The target is prefoldin subunit beta from the TACK group.

Target sequence: MSAGGEELPPSIRQQVARFQQLQQTLNAILVEKQRLEAELMEIRDALEELQKSSDDAVVYKAVGPVLVQTTKQKLVEELSERKELTETRLKLLEKQEQRTREQLDSLQKELRQALSSQGAG

Starting minibinder sequence: APPRILQIRPRTLIIISDKRVDPEDILQLFLRWLSLSTNIDDDSFRRLRERFRRFARSGSGTVVFVPYDLV

The two are predicted to dock like this:
Amino acid sequence: MSAGGEELPPSIRQQVARFQQLQQTLNAILVEKQRLEAELMEIRDALEELQKSSDDAVVYKAVGPVLVQTTKQKLVEELSERKELTETRLKLLEKQEQRTREQLDSLQKELRQALSSQGAG
Amino acid sequence: APPRILQIRPRTLIIISDKRVDPEDILQLFLRWLSLSTNIDDDSFRRLRERFRRFARSGSGTVVFVPYDLV
Repeated sequence: MSAGGEELPPSIRQQVARFQQLQQTLNAILVEKQRLEAELMEIRDALEELQKSSDDAVVYKAVGPVLVQTTKQKLVEELSERKELTETRLKLLEKQEQRTREQLDSLQKELRQALSSQGAG
Repeated sequence: APPRILQIRPRTLIIISDKRVDPEDILQLFLRWLSLSTNIDDDSFRRLRERFRRFARSGSGTVVFVPYDLV
């Protein structure tokens, strides 16, 4: 609340906008993180099922509009590499999440202090 | 044992069969899965199935090229 009307001072409005931008960034990180976690689960399930199958099992892989016959060995190698890449990207997102949460916590404290001073004054 | 279908989102599907199977059966499993995963109407599904059959029968090797626009 601004002292002279219904709106907050410009500096506080800018901080509120920045808080909202960080919240949107955090939400986007969390969505991508959930997507990677689901992908990693699916890769692990696929590797487990491939290990249960015989070495001469017939295996097809569809990527977009392409259906290709491959082998168990080739697909296990490919999925293991994809697993490692997915794990690495997930770790990077976890670090970004932590930094964004720290920025939100810091800005929240600043806003609380600014709003308390504004209300008291 | 029947072929197994595994999905790795967003666009990877894996079909595993311990036995040699008719490519038509593989195609029907793929198309059935696709129709359950999308809101494809019956006419679009029928047209897509016919396109996939043509590709499955025309191949001389182990590669089946499957064009689909549903994802």

All structures and binding outcomes here are computed predictions, not measurements.

The first trial, I14L in the binder's second strand, makes no real difference to the calculation. Leucine only rearranges the branching of a hydrophobic side chain, and neither version settles into a reliable position on the target. The starting design remains the running best.

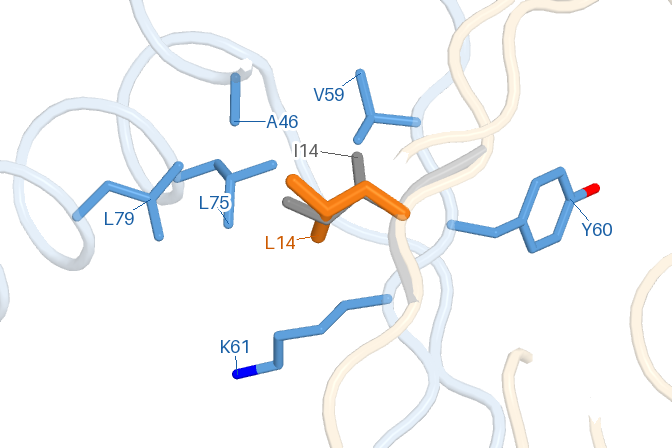
I14L, with the old side chain in gray, the new one in orange, and target residues including K61, L75 and L79 in blue. Here and below, any dashes link polar atoms that lie close in one sampled model; the description keeps to bonds found in a majority of the models.

I16M, further along the same strand, also comes out about even. Methionine is longer and more flexible than isoleucine, but the binder's placement stays uncertain, and the mutation is dropped.

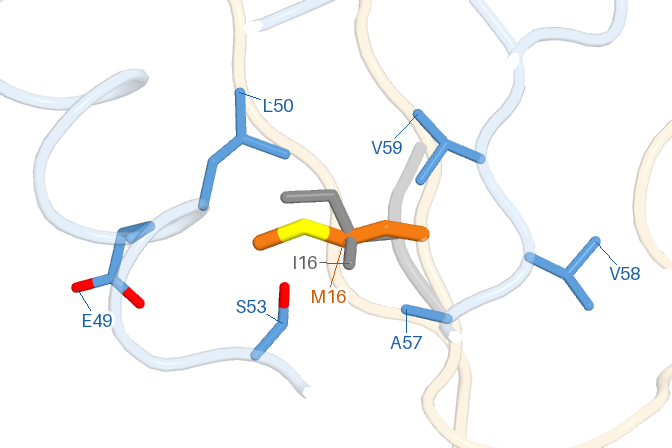
I16M near target residues E49, L50 and V59.

I16W is disfavored by the calculation. Since methionine is tolerated here, the bulky indole ring may be harder to accommodate, though there are no dependable contacts to check that against.

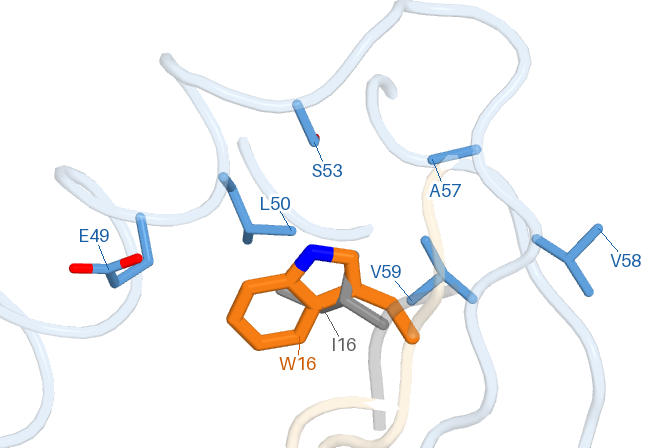
I16W near target residues E49, L50 and V59.

With V63F, in the third strand, the modelled interface improves greatly. The binder now takes up a well-defined position, with its F63 backbone hydrogen-bonded to the backbone of target L67, as in paired β-strands. Valine could make that bond too, so the ring's contribution may be indirect, perhaps steadying the binder's strand. This becomes the running best.

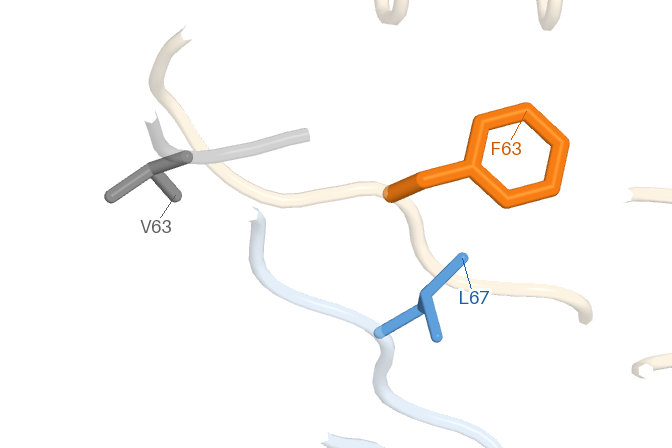
V63F beside target L67, with the old binder laid onto the new pose.

F30Y, in the first helix, makes the modelled interface deteriorate sharply. Binder F30 rests against target A62, P65 and L67, whereas the tyrosine variant cannot be placed with confidence. The likely cost is burying a hydroxyl group in a nonpolar patch. Phenylalanine stays.

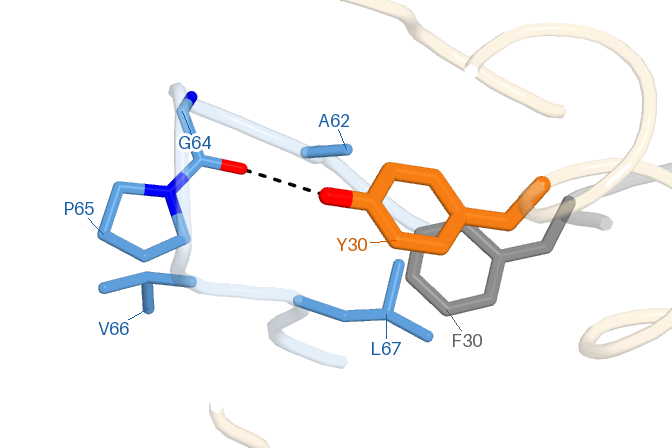
F30Y with target residues A62, P65 and L67.

The calculation favors L13A+S17A, both in the second strand. Before and after, binder positions 13 and 17 form main-chain hydrogen bonds with target A62 and V58, respectively. The gains lie elsewhere: binder I14 meets target K61, binder K19 forms a salt bridge with target D56, and binder L34 reaches target G64. Small nonpolar side chains may let the strand seat better, but neither mutation can be credited alone. Both join the running best.

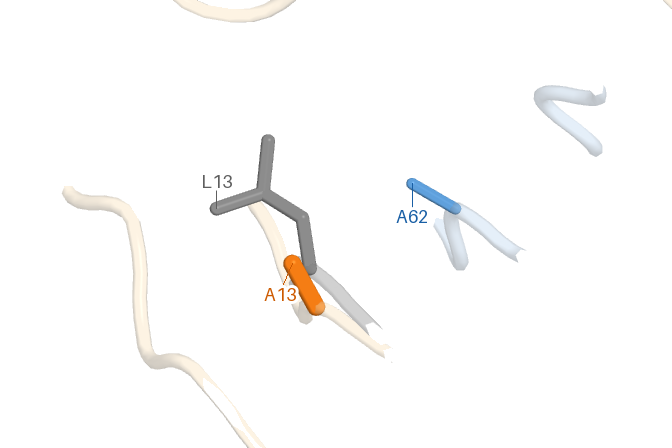
L13A beside target A62.

R11Y+A13W is strongly disfavored. Both positions keep their backbone bonds, to target G64 and A62, and binder G61 adds one to target Q69. However, binder L34 loses touch with target G64 and P65. The new aromatic rings may push the first helix off that target loop, although their effects cannot be separated. Neither is kept.

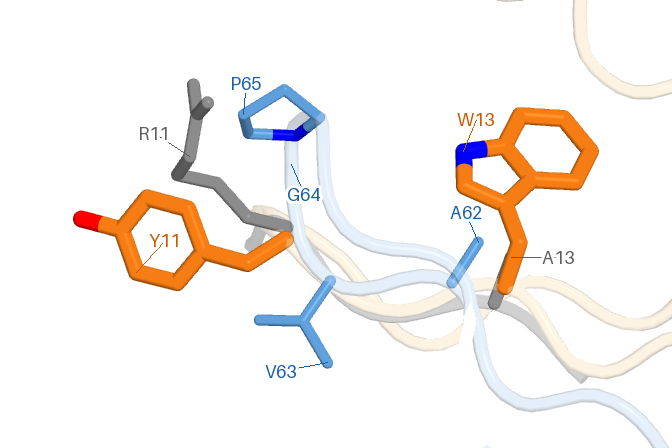
R11Y+A13W with target residues A62, V63, G64 and P65.

The modelled interface deteriorates with the loop mutation P10V. Proline only grazes target E39 and R82, and valine makes no lasting contact. Next door, binder R9 gives up its salt bridge to target E42 and its backbone hydrogen bond to target R82, ending up against target E39 and near the like charge of R82. Proline's rigidity probably helps aim its neighbor, and it stays.

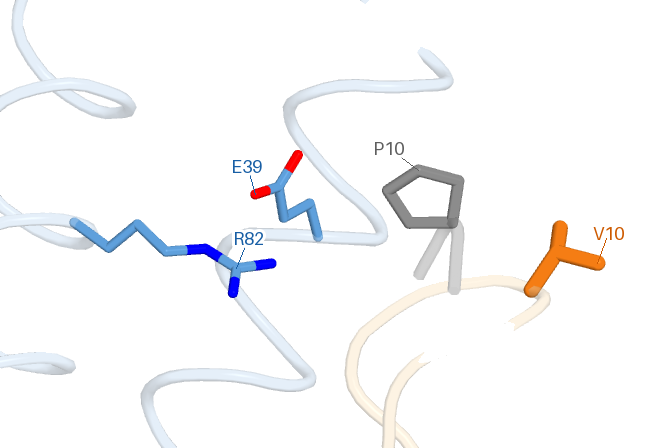
P10V near target residues E39 and R82.

A13I+F65I leaves the modelled interface about as good as before. The backbone bonds to target A62 and P65 persist, and binder I13 now also leans on A62. Meanwhile, binder I14 and W33 lose contact with target K61 and A62, respectively. Gain and losses seem to cancel, and the running best is unchanged.

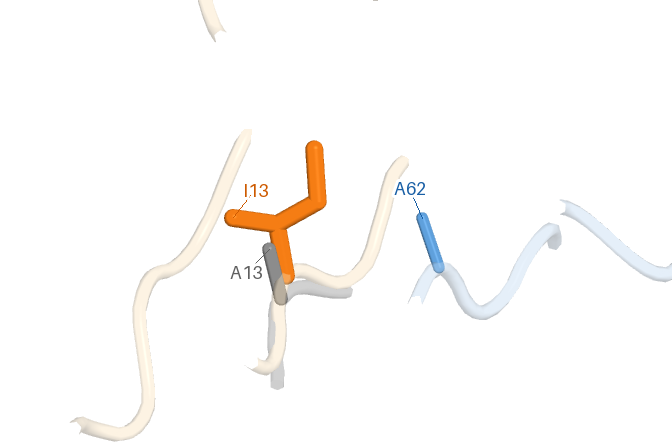
A13I beside target A62.

L36R is neither favored nor disfavored, and is not adopted. This loop position has no consistent contact with the target as either residue. Elsewhere, binder I8 trades its packing against target E42, I43 and A46 for a backbone hydrogen bond to target R82, and binder R9 lies against that same arginine despite their like charges. The rearrangement brings no net benefit.

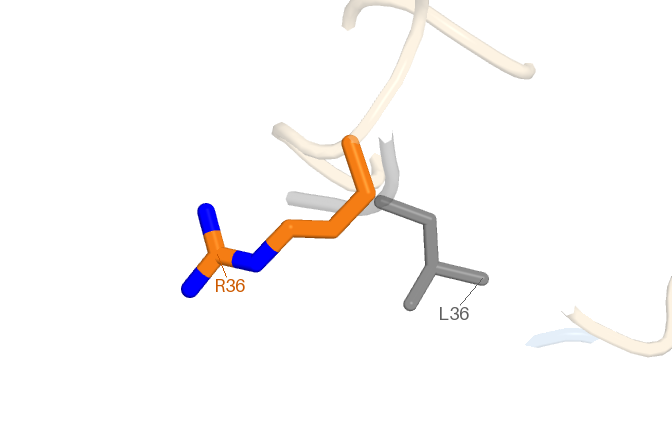
L36R, with no target residue close enough to draw.

F30M improves the modelled interface. Methionine keeps the ring's contacts with target A62 and L67 but gives up target P65, which binder F65 now nestles against. A slimmer, flexible side chain that is still nonpolar may share this patch more comfortably, a reading that also fits the poor result with the larger, more polar tyrosine. The mutation enters the running best.

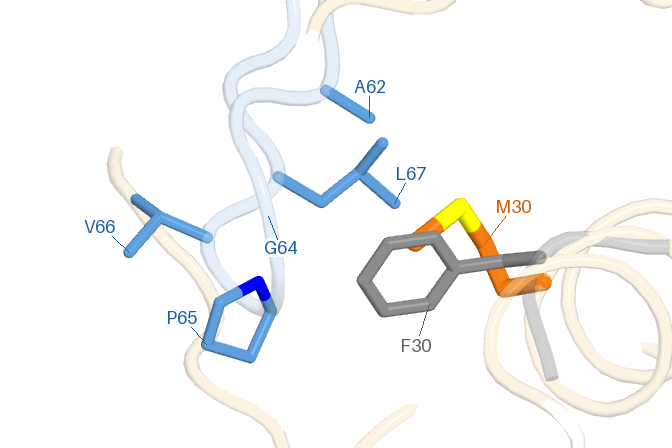
F30M with target residues A62, P65 and L67.

The calculation heavily disfavors R4W, in the first strand. Binder R4 forms a salt bridge with E49 on a target helix. Tryptophan cannot replace that charge, and the variant has no reliable placement. The lost ion pair, the added bulk or both could be responsible, and arginine is retained.

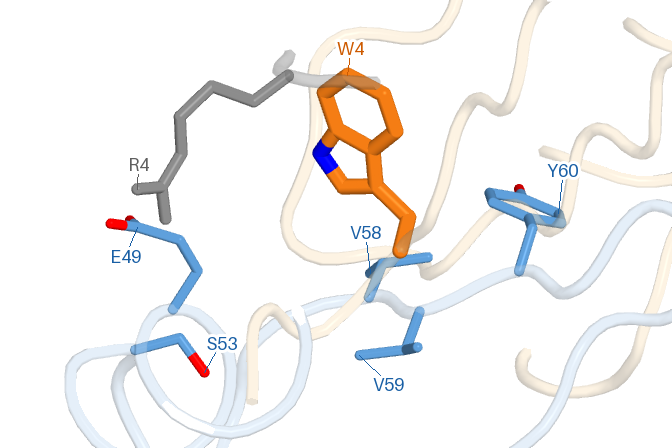
R4W laid onto the earlier design's pose, near target residues E49, S53 and V59.

Q7P has little effect on the modelled interface. Glutamine and proline alike only brush target E42. Binder I14 gains a contact with target L79, and binder G61 a backbone bond with target Q69, without any overall advantage. Proline often disrupts strands, yet seems tolerated here. It is not carried forward.

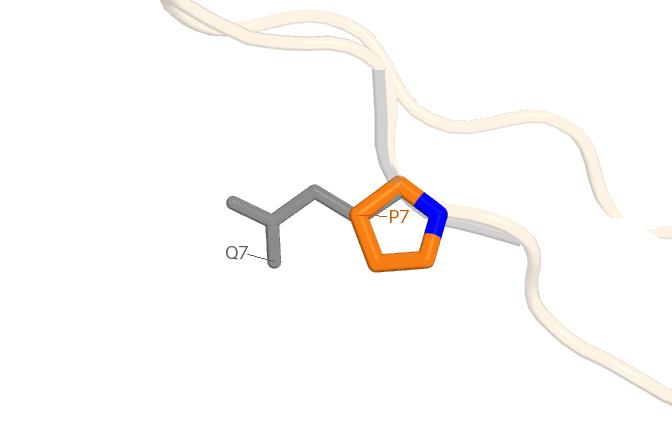
Q7P, with no target residue near enough to be shown.

With A13S, the modelled interface deteriorates severely. The backbone bond to target A62 survives, and binder F65 picks up target L67, but binder M30, L34 and V64 lose their respective contacts with target A62, P65 and V66. Leucine and isoleucine have both been compatible with a defined complex at position 13, so serine's polarity is a likelier culprit than its size. Alanine stays.

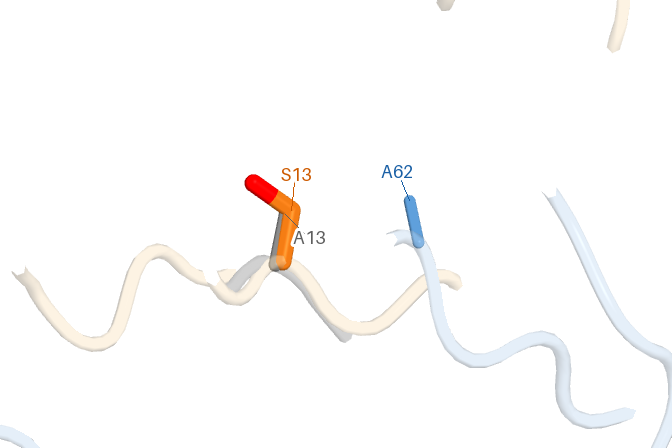
A13S beside target A62.

W33L+F52V, which shrinks an aromatic residue in each binder helix, is disfavored by a wide margin. In the running best, W33 covers target A62 and G64, and F52 sits against target L67. The variant no longer docks convincingly and is discarded. The rings may support both the interface and the binder's own core, but this trial cannot say which residue matters more.

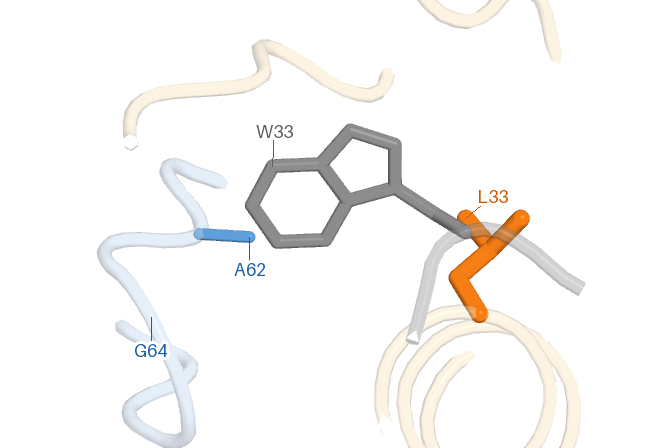
W33L with target residues A62 and G64.

V64I, in the third strand, comes out level with the running best. Valine lies against target V66, while isoleucine only skims target P65 and V66. The extra carbon appears to find nothing useful to fill, and valine is kept.

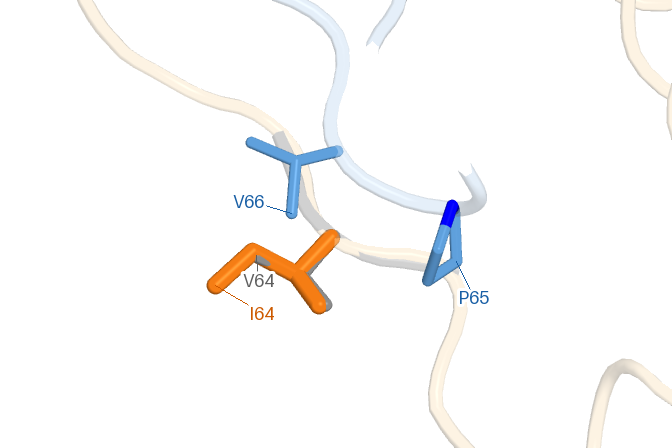
V64I with target residues P65 and V66.

R9I+F63I causes a large deterioration in the modelled interface, leaving the binder's position uncertain. Binder R9 has a salt bridge to target E42 and backbone hydrogen bonds to target E42 and R82, while binder F63 pairs with the backbone of target L67. The mutations remove both a complementary charge and the ring that first gave a defined complex. Either loss could explain the result, and neither mutation is kept.

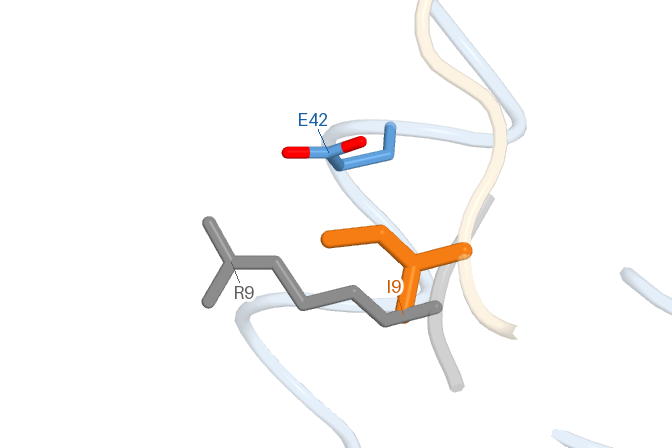
R9I beside target E42.

The best design overall is L13A+S17A+F30M+V63F, which the calculation strongly favors over the start and places on the target with confidence.

Final sequence: APPRILQIRPRTAIIIADKRVDPEDILQLMLRWLSLSTNIDDDSFRRLRERFRRFARSGSGTFVFVPYDLV

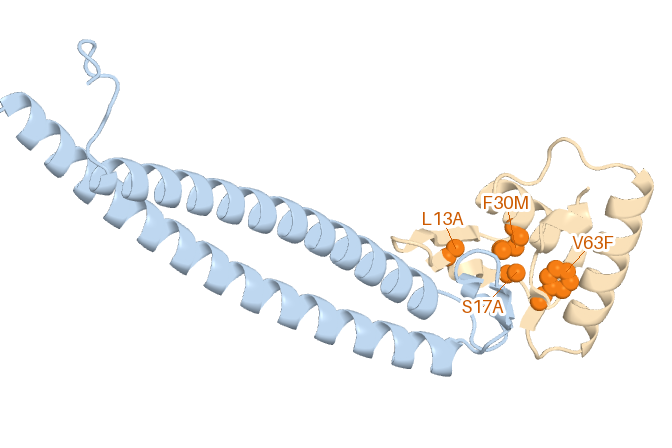
The final complex, with the target in pale blue, the binder in pale orange, and side chains that differ from the start as orange spheres.

The predictions favor a binder that pairs its backbone with both target strands in the stretch from V58 to Q69. Binder A17, I15, A13 and R11 bond to target V58, Y60, A62 and G64, while binder F65 and F63 bond to target P65 and L67. Side chains matter even where the backbone makes the contact. Phenylalanine is strongly preferred to valine at binder position 63, and alanine to serine at 13. Alanine at 17 is supported only as part of a pair.

Over those strands, the predictions favor a nonpolar cover. Binder I26, M30, W33, L34, F52 and F55 lie across target Y60, A62, G64, P65 and L67, with methionine the best residue tried at position 30. Along the target's helices, hydrophobic binder L6, I8, I14 and I16 supply further packing. Positive charges complete the interface: binder R4, R9 and K19 meet target E49, E42 and D56, with binder P10 apparently holding R9 in place.

The binder changes to avoid, according to the predictions, are a hydroxyl at position 13 or 30, tryptophan at 4 or 16, and valine for the proline at 10. Paired mutations also warn, less specifically, against adding aromatic bulk at 11 and 13, shrinking the rings at 33 and 52, and giving up R9 together with F63.